The target is acyl carrier protein from Streptomyces.

Target sequence: MKPETYSTVCDLIRKHSQALAGRDIEQSETLSDLGIDSLEQLSLVVDVENCFDVSIDDEELAEVRTVKDLAELVDRHRGKG

Starting antibody Fv, with VH and VL each numbered sequentially: VH: DVQLKQSGPGLVQPSQSLSITCTVSGFSLTSYLVHWVRQSPGKGLEWLGVILWDGTTHYNAAFISRLTISKDNSKSQVFFKMNSLQANDTGIYYCGRNHRAGAMDYWGQGTSVTVSS VL: DIQMTQTTSSLSASLGDRVTISCRASQDISNYLNWYQQKPDGTVKLLIYYANKLGSGVPSRFSGSGSGTDYSLTISNLEQEDIATYFCQQSFGGRLTFGGGTKLEIK

Co-folded model of the target and the binder:
Amino acid sequence: MKPETYSTVCDLIRKHSQALAGRDIEQSETLSDLGIDSLEQLSLVVDVENCFDVSIDDEELAEVRTVKDLAELVDRHRGKG
Amino acid sequence: DVQLKQSGPGLVQPSQSLSITCTVSGFSLTSYLVHWVRQSPGKGLEWLGVILWDGTTHYNAAFISRLTISKDNSKSQVFFKMNSLQANDTGIYYCGRNHRAGAMDYWGQGTSVTVSS
Amino acid sequence: DIQMTQTTSSLSASLGDRVTISCRASQDISNYLNWYQQKPDGTVKLLIYYANKLGSGVPSRFSGSGSGTDYSLTISNLEQEDIATYFCQQSFGGRLTFGGGTKLEIK
């Protein structure tokens, strides 16, 4: 997992909740624990796709639970690309 | 062609329930989200909630205590039920298909609802 | 909630004019801004999505612009069929909120 990917993903996550502004986000935290519900998670994925110019399918998204999972998924698409 | 057709109740008595069926064609409910919005003279367009392709629902906090959205994928139907209607719930209720960017790219024809005083 | 403001509630213009309708969000919505046309009979059509992308079957005389908190819909070469109310709507986070609308009339 590239540090730049992780940092950018955290910045995108923070956009989805004012409670997360300025907060350190740990890799093992789930999106749900951060207060990002399943609807907001879909919106966050669109942010990620636009930011990194990648296309993430629904099957891959079903495997994502933690911030680390999302960042690693992004790196897999960028590495293939 | 993508279409969303709504059943049309009409006059509803205070404290009664509103039920609307949105029947879709041209797309699968297992692939698209469906939103519900209403338009009223006092508050304009208000988002009420959404049902995801897997059946998960999310509601506007102001309506969560009295709104239920459900669906039957095999019948291509989305169901809207709102309890305890009052006069300020009078308006036009719409279902709409979600576009990836979160726009409603196709809208139902609207269901005009009048709650008598 | 993210509040959407359309300060102009009514607008008059002549056929052939270029008109611009403004919309402001209470916070940065990262281009998750959509525009709709509601005809007098109540029918609603998506015009613009993601700030500047043209909806399916929408004439190219419609365009969207803006970023952050400030967005605009421009109608070039105004036609009679463009008599309608125009709404902006944000979709950041998946929960939708709408502007109050701008009614466009031909003088």

Every structure and binding effect described here is computed, and none is measured.

VH Trp53→Val + VL Ser30→Glu is strongly disfavored by the calculation relative to the starting design. Originally, VH Trp53 rests against target Leu42 and VL Ser30 hydrogen-bonds to target Lys15. The variant has no reliable pose, so its contacts are unknown. Valine may be too small to cover the leucine, but either substitution could be responsible. The starting sequence remains the working design.

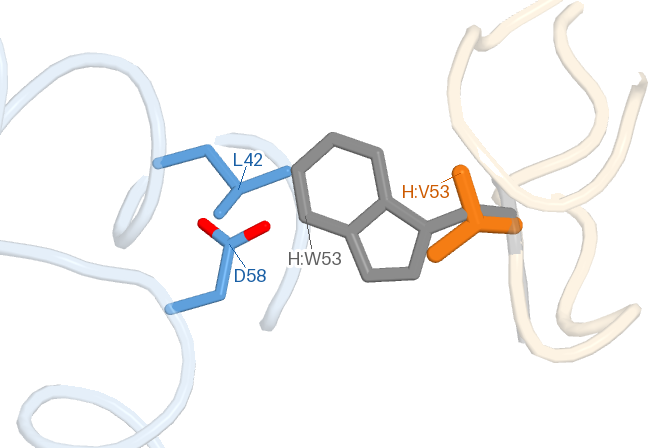
VH Trp53→Val laid onto the earlier pose, with the old side chain gray, the new one orange, and target Leu42 and Asp58 blue. Each close-up shows one of several predicted models, with close polar atoms joined by dashes; the discussion ignores those that don't recur across predictions.

With VL Tyr32→Phe + VL Phe92→Val, predicted binding is reduced. VL Phe32 still lies against target Val46 and Asp47, but lacks the hydroxyl for tyrosine's hydrogen bonds to target Asp47 and Asn50. VL Val92 only grazes target Ser43, whereas the larger phenylalanine reached target Lys15 and His16. Either loss could matter, and neither substitution is kept.

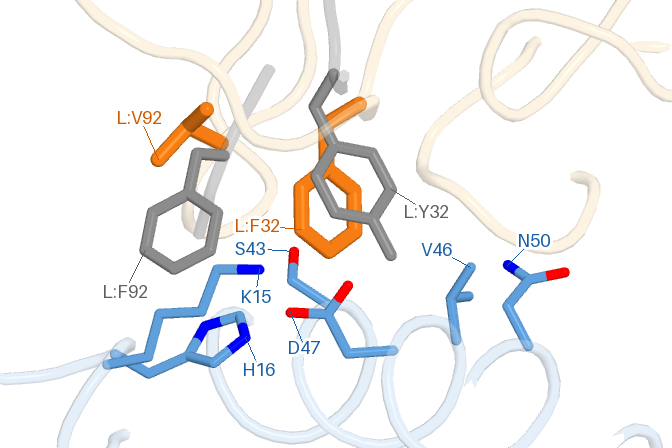
VL Tyr32→Phe + VL Phe92→Val, with target Lys15, His16, Ser43, Val46, Asp47 and Asn50.

VH Ala103→Val + VL Tyr32→Met is predicted to be helpful and becomes the working design. Methionine preserves the packing against target Val46 and Asp47 without tyrosine's hydrogen bonds, so those bonds appear dispensable. Nearby, VL Asp28 gains a salt bridge to target Lys15, VL Ser30 a hydrogen bond to target Asp47, and VH Ala101 contact with target Val46, although VH Leu52 leaves target Leu42 and VH His58 loses its bond to the target Leu39 backbone. A flexible methionine may let the loops settle more closely. VH Val103 makes no lasting target contact, but could contribute indirectly.

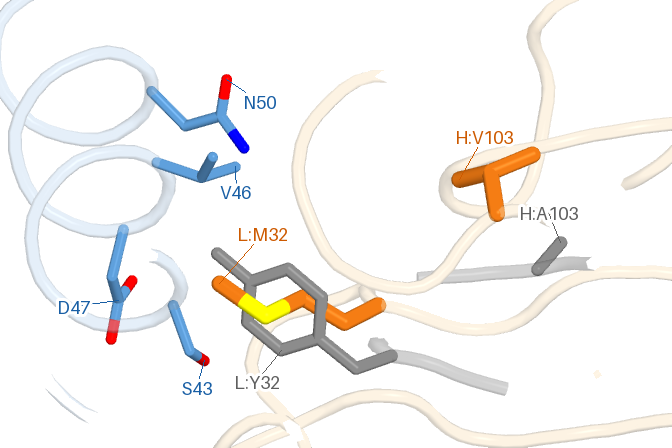
VL Tyr32→Met + VH Ala103→Val, with target Ser43, Val46, Asp47 and Asn50.

VH Arg100→Thr + VL Asp28→Gln is far less likely to bind than the new working design, by the model. The original residues form salt bridges, VH Arg100 with target Glu49 and VL Asp28 with target Lys15. Both replacements are neutral, and removing the two charge pairs together may be too costly. No dependable pose emerges to test that reading.

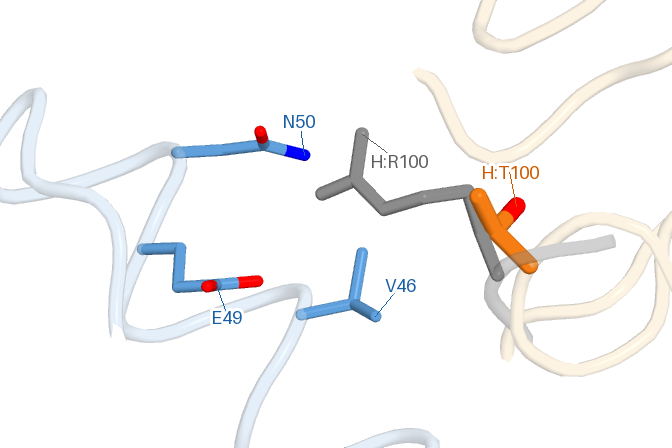
VH Arg100→Thr laid onto the earlier pose, with target Val46, Glu49 and Asn50.

For VH Leu52→Pro + VL Gly93→Asp, the predicted effect is strongly negative. VH Pro52 sits closer against target Ser38, but VL Asp93 lacks glycine's backbone hydrogen bond to target Ser43. The antibody shifts, bringing its first VH loop onto target Asp58 and Glu59 while VL Asp28 and Ser30 release target Lys15. Proline's restricted backbone may distort the second VH loop, though this pair cannot isolate that effect.

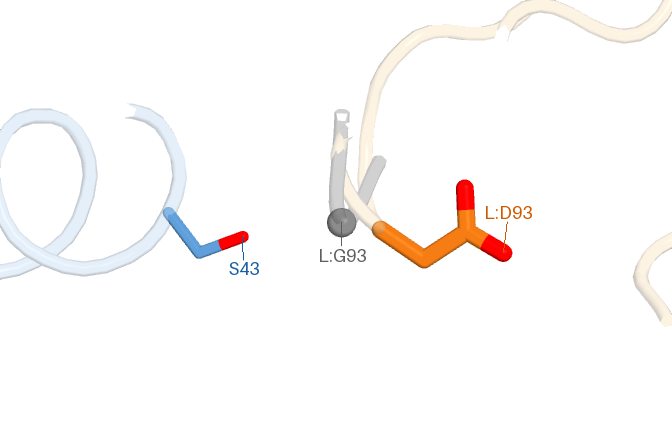
VL Gly93→Asp beside target Ser43, with the old binder laid onto the new pose.

VH Ala101→Val + VL Gly94→Leu is predicted to be very harmful. In the working design, VH Ala101 fits against target Leu42 and Val46, and VL Gly94 lightly brushes target Leu39 and Ser43. Larger hydrophobic side chains suit such a patch chemically, but there may be no room for them. Crowding remains an inference, since the variant cannot be placed with confidence.

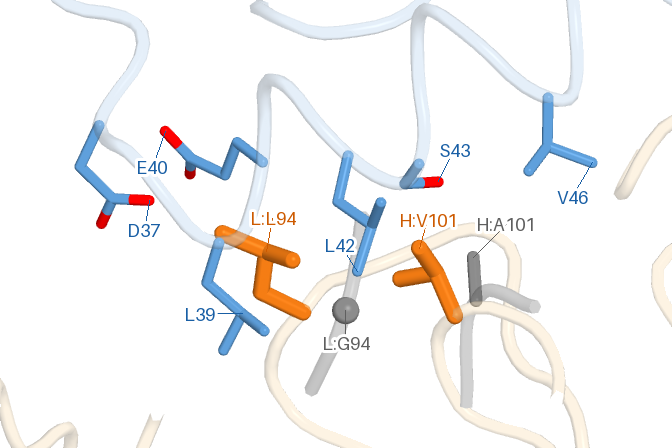
VH Ala101→Val + VL Gly94→Leu laid onto the earlier pose, with target residues including Leu39, Leu42, Ser43 and Val46.

With VL Tyr50→Asp + VL Gly93→Pro, predicted binding is greatly reduced. VL Tyr50 normally covers target Val46, a nonpolar surface poorly suited to aspartate. The VL Gly93 backbone bonds to target Ser43, and proline both stiffens a backbone and removes its amide hydrogen. Both are plausible costs, but no trustworthy pose is available.

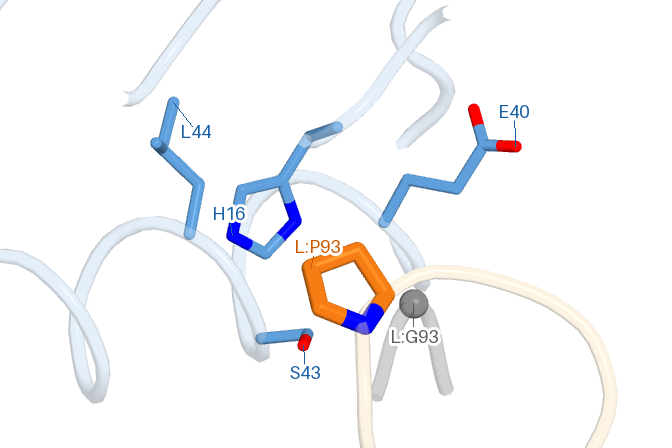
VL Gly93→Pro laid onto the earlier pose, with target His16, Glu40, Ser43 and Leu44.

VL Asp28→Glu + VL Phe92→Tyr is heavily disfavored by the calculation. Glutamate retains the charge but loses the salt bridge to target Lys15. Tyrosine retains the ring but leaves target Lys15 and His16, merely skimming target Ser43. An added methylene and an added hydroxyl are small changes, which suggests that this part of the site depends on precise geometry.

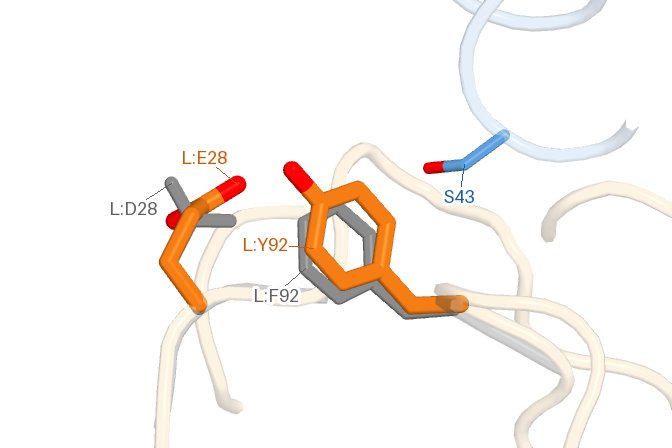
VL Phe92→Tyr + VL Asp28→Glu and target Ser43, with the old binder laid onto the new pose.

VH Arg100→His + VL Gly93→Glu is less likely to bind, by the model. The shorter, mostly neutral histidine does not replace arginine's salt bridge to target Glu49, and neighboring VH Ala101 comes off target Val46. VL Glu93 loses the backbone bond to target Ser43 and sits at the fringe of target Glu40, a like charge. New backbone bonds, from VL Ser91 to target Ser43 and VL Gly94 to target Glu40, apparently do not compensate.

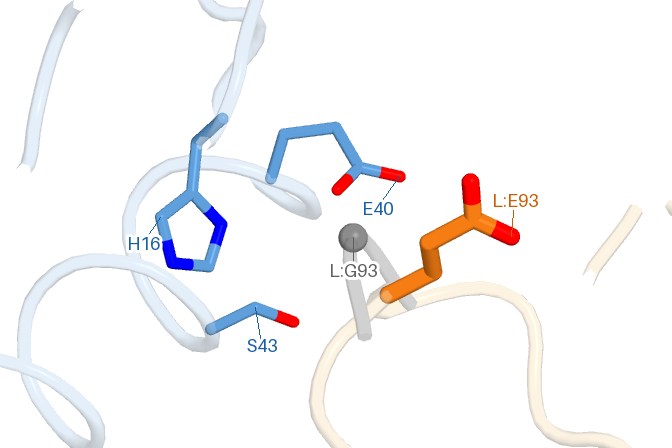
VL Gly93→Glu, with target His16, Glu40 and Ser43.

The predicted effect of VH Leu33→Ala + VL Ser91→Gly is sharply negative. Shortening these side chains removes VH Leu33's packing against target Leu42 and VL Ser91's light contact with target Ser43. The antibody moves: the VH Ala33 backbone bonds to target Asp58, while VH Trp47 and Val50 leave target Leu39. The new contacts seem a poor exchange for covering the target's leucines.

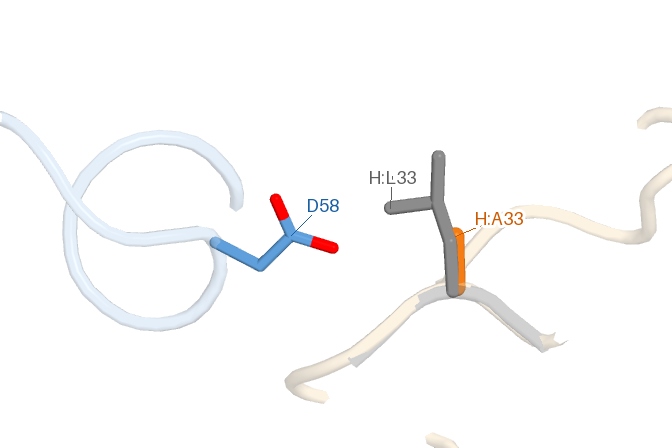
VH Leu33→Ala and target Asp58, with the old binder laid onto the new pose.

VH His58→Phe + VL Ser30→Tyr is predicted to be highly harmful. VH Phe58 still lies against target Asp37 and Leu39, but cannot make histidine's hydrogen bond to target Ser38. VL Tyr30 leans on target Lys15 in place of serine's hydrogen bonds to target Lys15 and Asp47, and the VL Asp28 salt bridge also disappears. Aromatic packing apparently cannot replace this set of polar interactions.

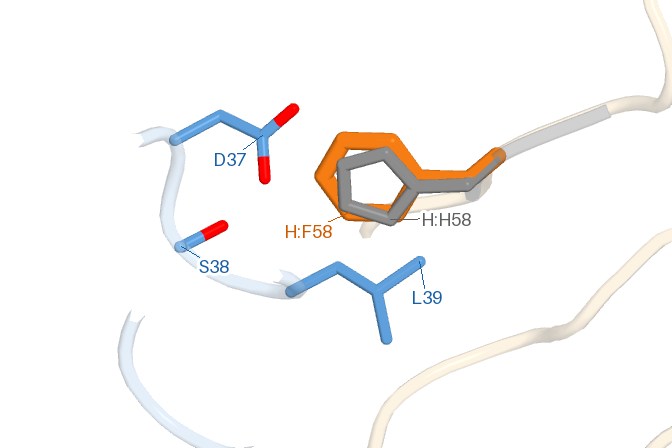
VH His58→Phe and target Asp37, Ser38 and Leu39, with the old binder laid onto the new pose.

With VH Leu33→Phe + VH Arg100→Lys, predicted binding is essentially unchanged, and the working design stays as it is. Phenylalanine takes over leucine's hydrophobic contact with target Leu42. Lysine keeps the positive charge but forms no steady bridge to target Glu49. That bridge may therefore be dispensable, or the phenylalanine may offset its loss.

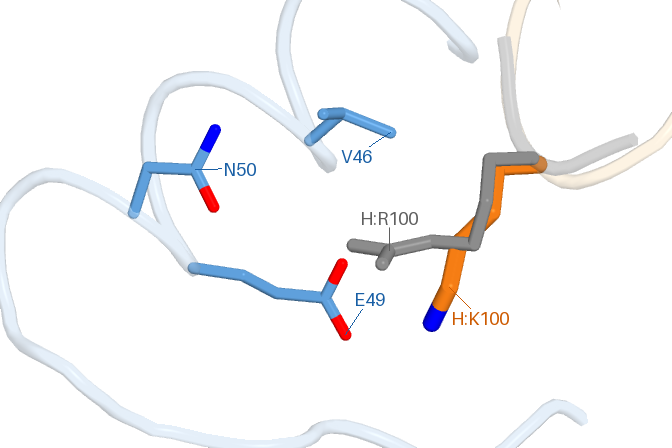
VH Arg100→Lys, with target Val46, Glu49 and Asn50.

VH Leu52→Glu + VL Phe92→Glu is disfavored by the calculation. VH Glu52 gains a hydrogen bond to target Ser38, but VH His58 loses its own bond to that serine. VL Glu92 gives up the ring's packing against target Lys15 and His16, and in the shifted pose VL Asp28 and Ser30 also let go of the lysine. A negative charge near that lysine seems no substitute for a surface that fits it.

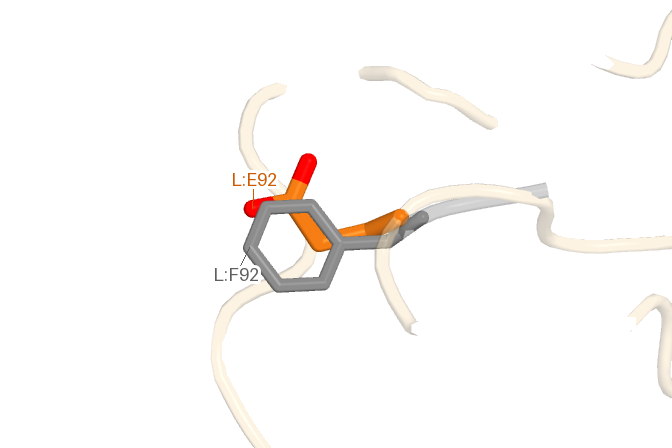
VL Phe92→Glu with the old binder laid onto the new pose and no target residue near enough to draw.

VH Arg100→Gly + VL Ser30→Gly is much less likely to bind, by the model. Removing these side chains eliminates the salt bridge to target Glu49 and the hydrogen bonds to target Lys15 and Asp47. VL Asp28 also loses its bridge, while the VH Gly100 backbone finds target Asp58. Beyond the missing contacts, glycine may make both loops too flexible.

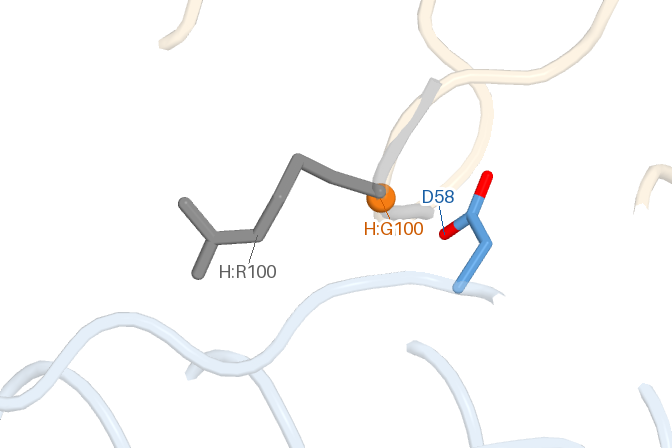
VH Arg100→Gly and target Asp58, with the old binder laid onto the new pose.

VH Thr56→Ile + VL Gly93→Asp is predicted to be harmless, but brings no clear gain and is not carried forward. VH position 56 loses only a marginal contact with target Ser38. VL Asp93 again loses the backbone bond to target Ser43, but here the backbones of VL Ser91 and Phe92 bond to it instead. Aspartate can thus be tolerated, which points toward VH Pro52, or the combination, as the problem in the earlier pairing.

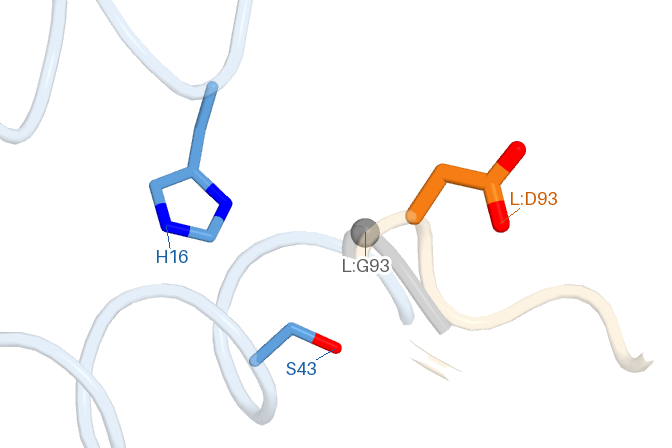
VL Gly93→Asp, with target His16 and Ser43.

For VL Gly93→Lys + VL Gly94→Trp, the predicted effect is large and negative. VL Trp94 packs against target Leu39 and Leu42 and hydrogen-bonds to target Ser43 and the Leu39 backbone. However, VH Trp47 and Val50 lose target Leu39, VH His58 loses target Asp37, and VL Lys93 drops the backbone bond to target Ser43. The tryptophan probably competes for surface that VH already covers.

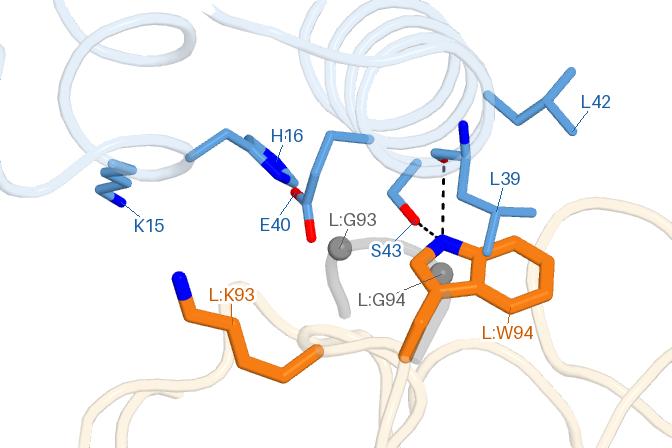
VL Gly94→Trp + VL Gly93→Lys, with target residues including His16, Leu39, Leu42 and Ser43.

With VH Asn98→Asp + VL Asn31→Phe, predicted binding is improved, and both substitutions enter the working design. Neither position contacts the target steadily before or after, so direct contacts do not explain the gain. An effect on loop shape is possible, but neither substitution can be credited alone.

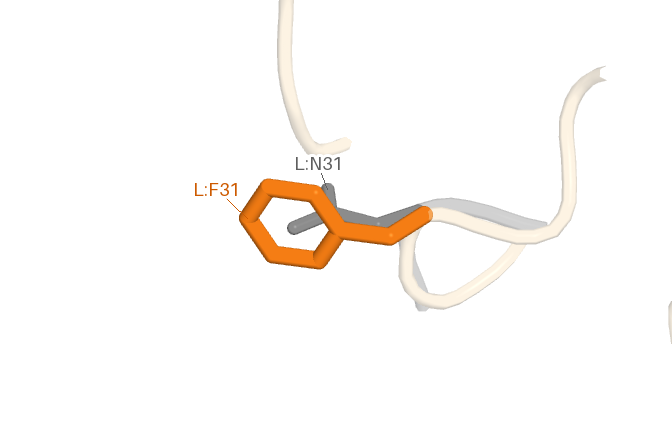
VL Asn31→Phe, with no target residue near enough to draw.

VL Met32→Glu + VL Arg95→Lys is strongly disfavored by the calculation against this updated working design. VL Glu32 hydrogen-bonds to target Ser43, but puts a negative charge beside target Asp47, where methionine was neutral. VL Lys95 still touches target Leu39, yet loses the salt bridges that arginine's broad guanidinium group makes with target Asp37 and Glu40. VH packing against target Leu39 and Leu42 also suffers. Repulsion and lost charge pairing probably both contribute.

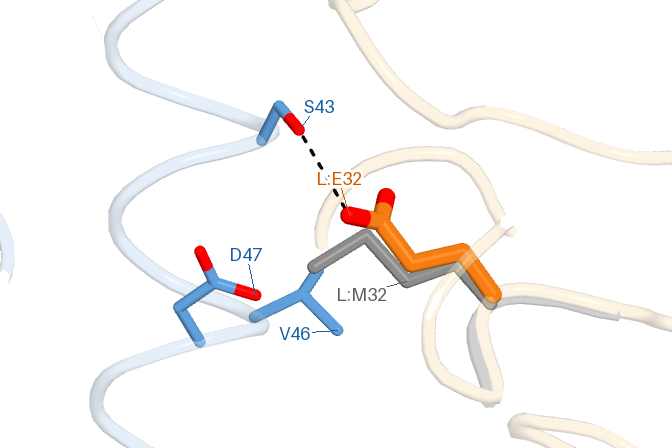
VL Met32→Glu and target Ser43, Val46 and Asp47, with the old binder laid onto the new pose.

The best design overall carries VH Asn98→Asp + VH Ala103→Val + VL Asn31→Phe + VL Tyr32→Met. Its predicted binding is greatly improved over the start, and its interface is modelled with confidence.

Final sequence: VH: DVQLKQSGPGLVQPSQSLSITCTVSGFSLTSYLVHWVRQSPGKGLEWLGVILWDGTTHYNAAFISRLTISKDNSKSQVFFKMNSLQANDTGIYYCGRDHRAGVMDYWGQGTSVTVSS VL: DIQMTQTTSSLSASLGDRVTISCRASQDISFMLNWYQQKPDGTVKLLIYYANKLGSGVPSRFSGSGSGTDYSLTISNLEQEDIATYFCQQSFGGRLTFGGGTKLEIK

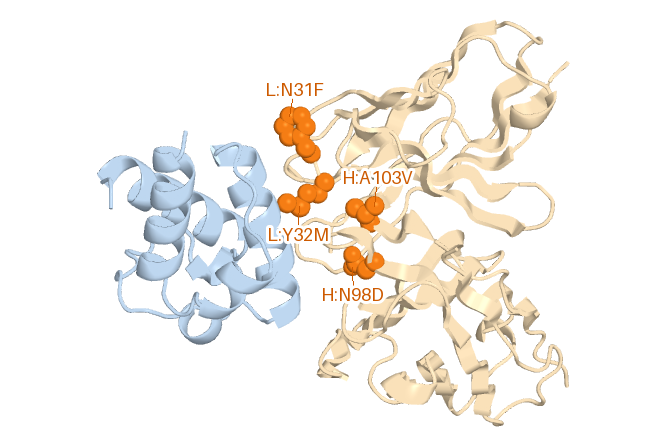
The final complex, with the target pale blue, the binder pale orange, and side chains that differ from the start as orange spheres.

The predictions favor a binder that covers the target's helical Leu39, Leu42 and Val46 with well-fitted nonpolar surfaces. VH Trp47 and Val50 serve the first, VH Trp53 the second, and VH Ala101 with VL Met32 and Tyr50 the third. Around this patch they favor VL Arg95 against target Asp37 and Glu40, a positive side chain at VH 100, where arginine reaches target Glu49, a hydrogen-bonding ring at VH 58 for target Ser38, and a backbone bond from the third VL loop to target Ser43. Target Lys15 is best met by short polar side chains, VL Asp28 and Ser30, together with the ring of VL Phe92.

Because substitutions come in pairs, the warnings for single positions are inferences. The predictions argue against disturbing the partners of target Lys15, placing an acid beside target Asp47, adding bulk at VL 94, putting proline into the contact loops, or trading coverage of the hydrophobic patch for contacts with target Asp58 and Glu59.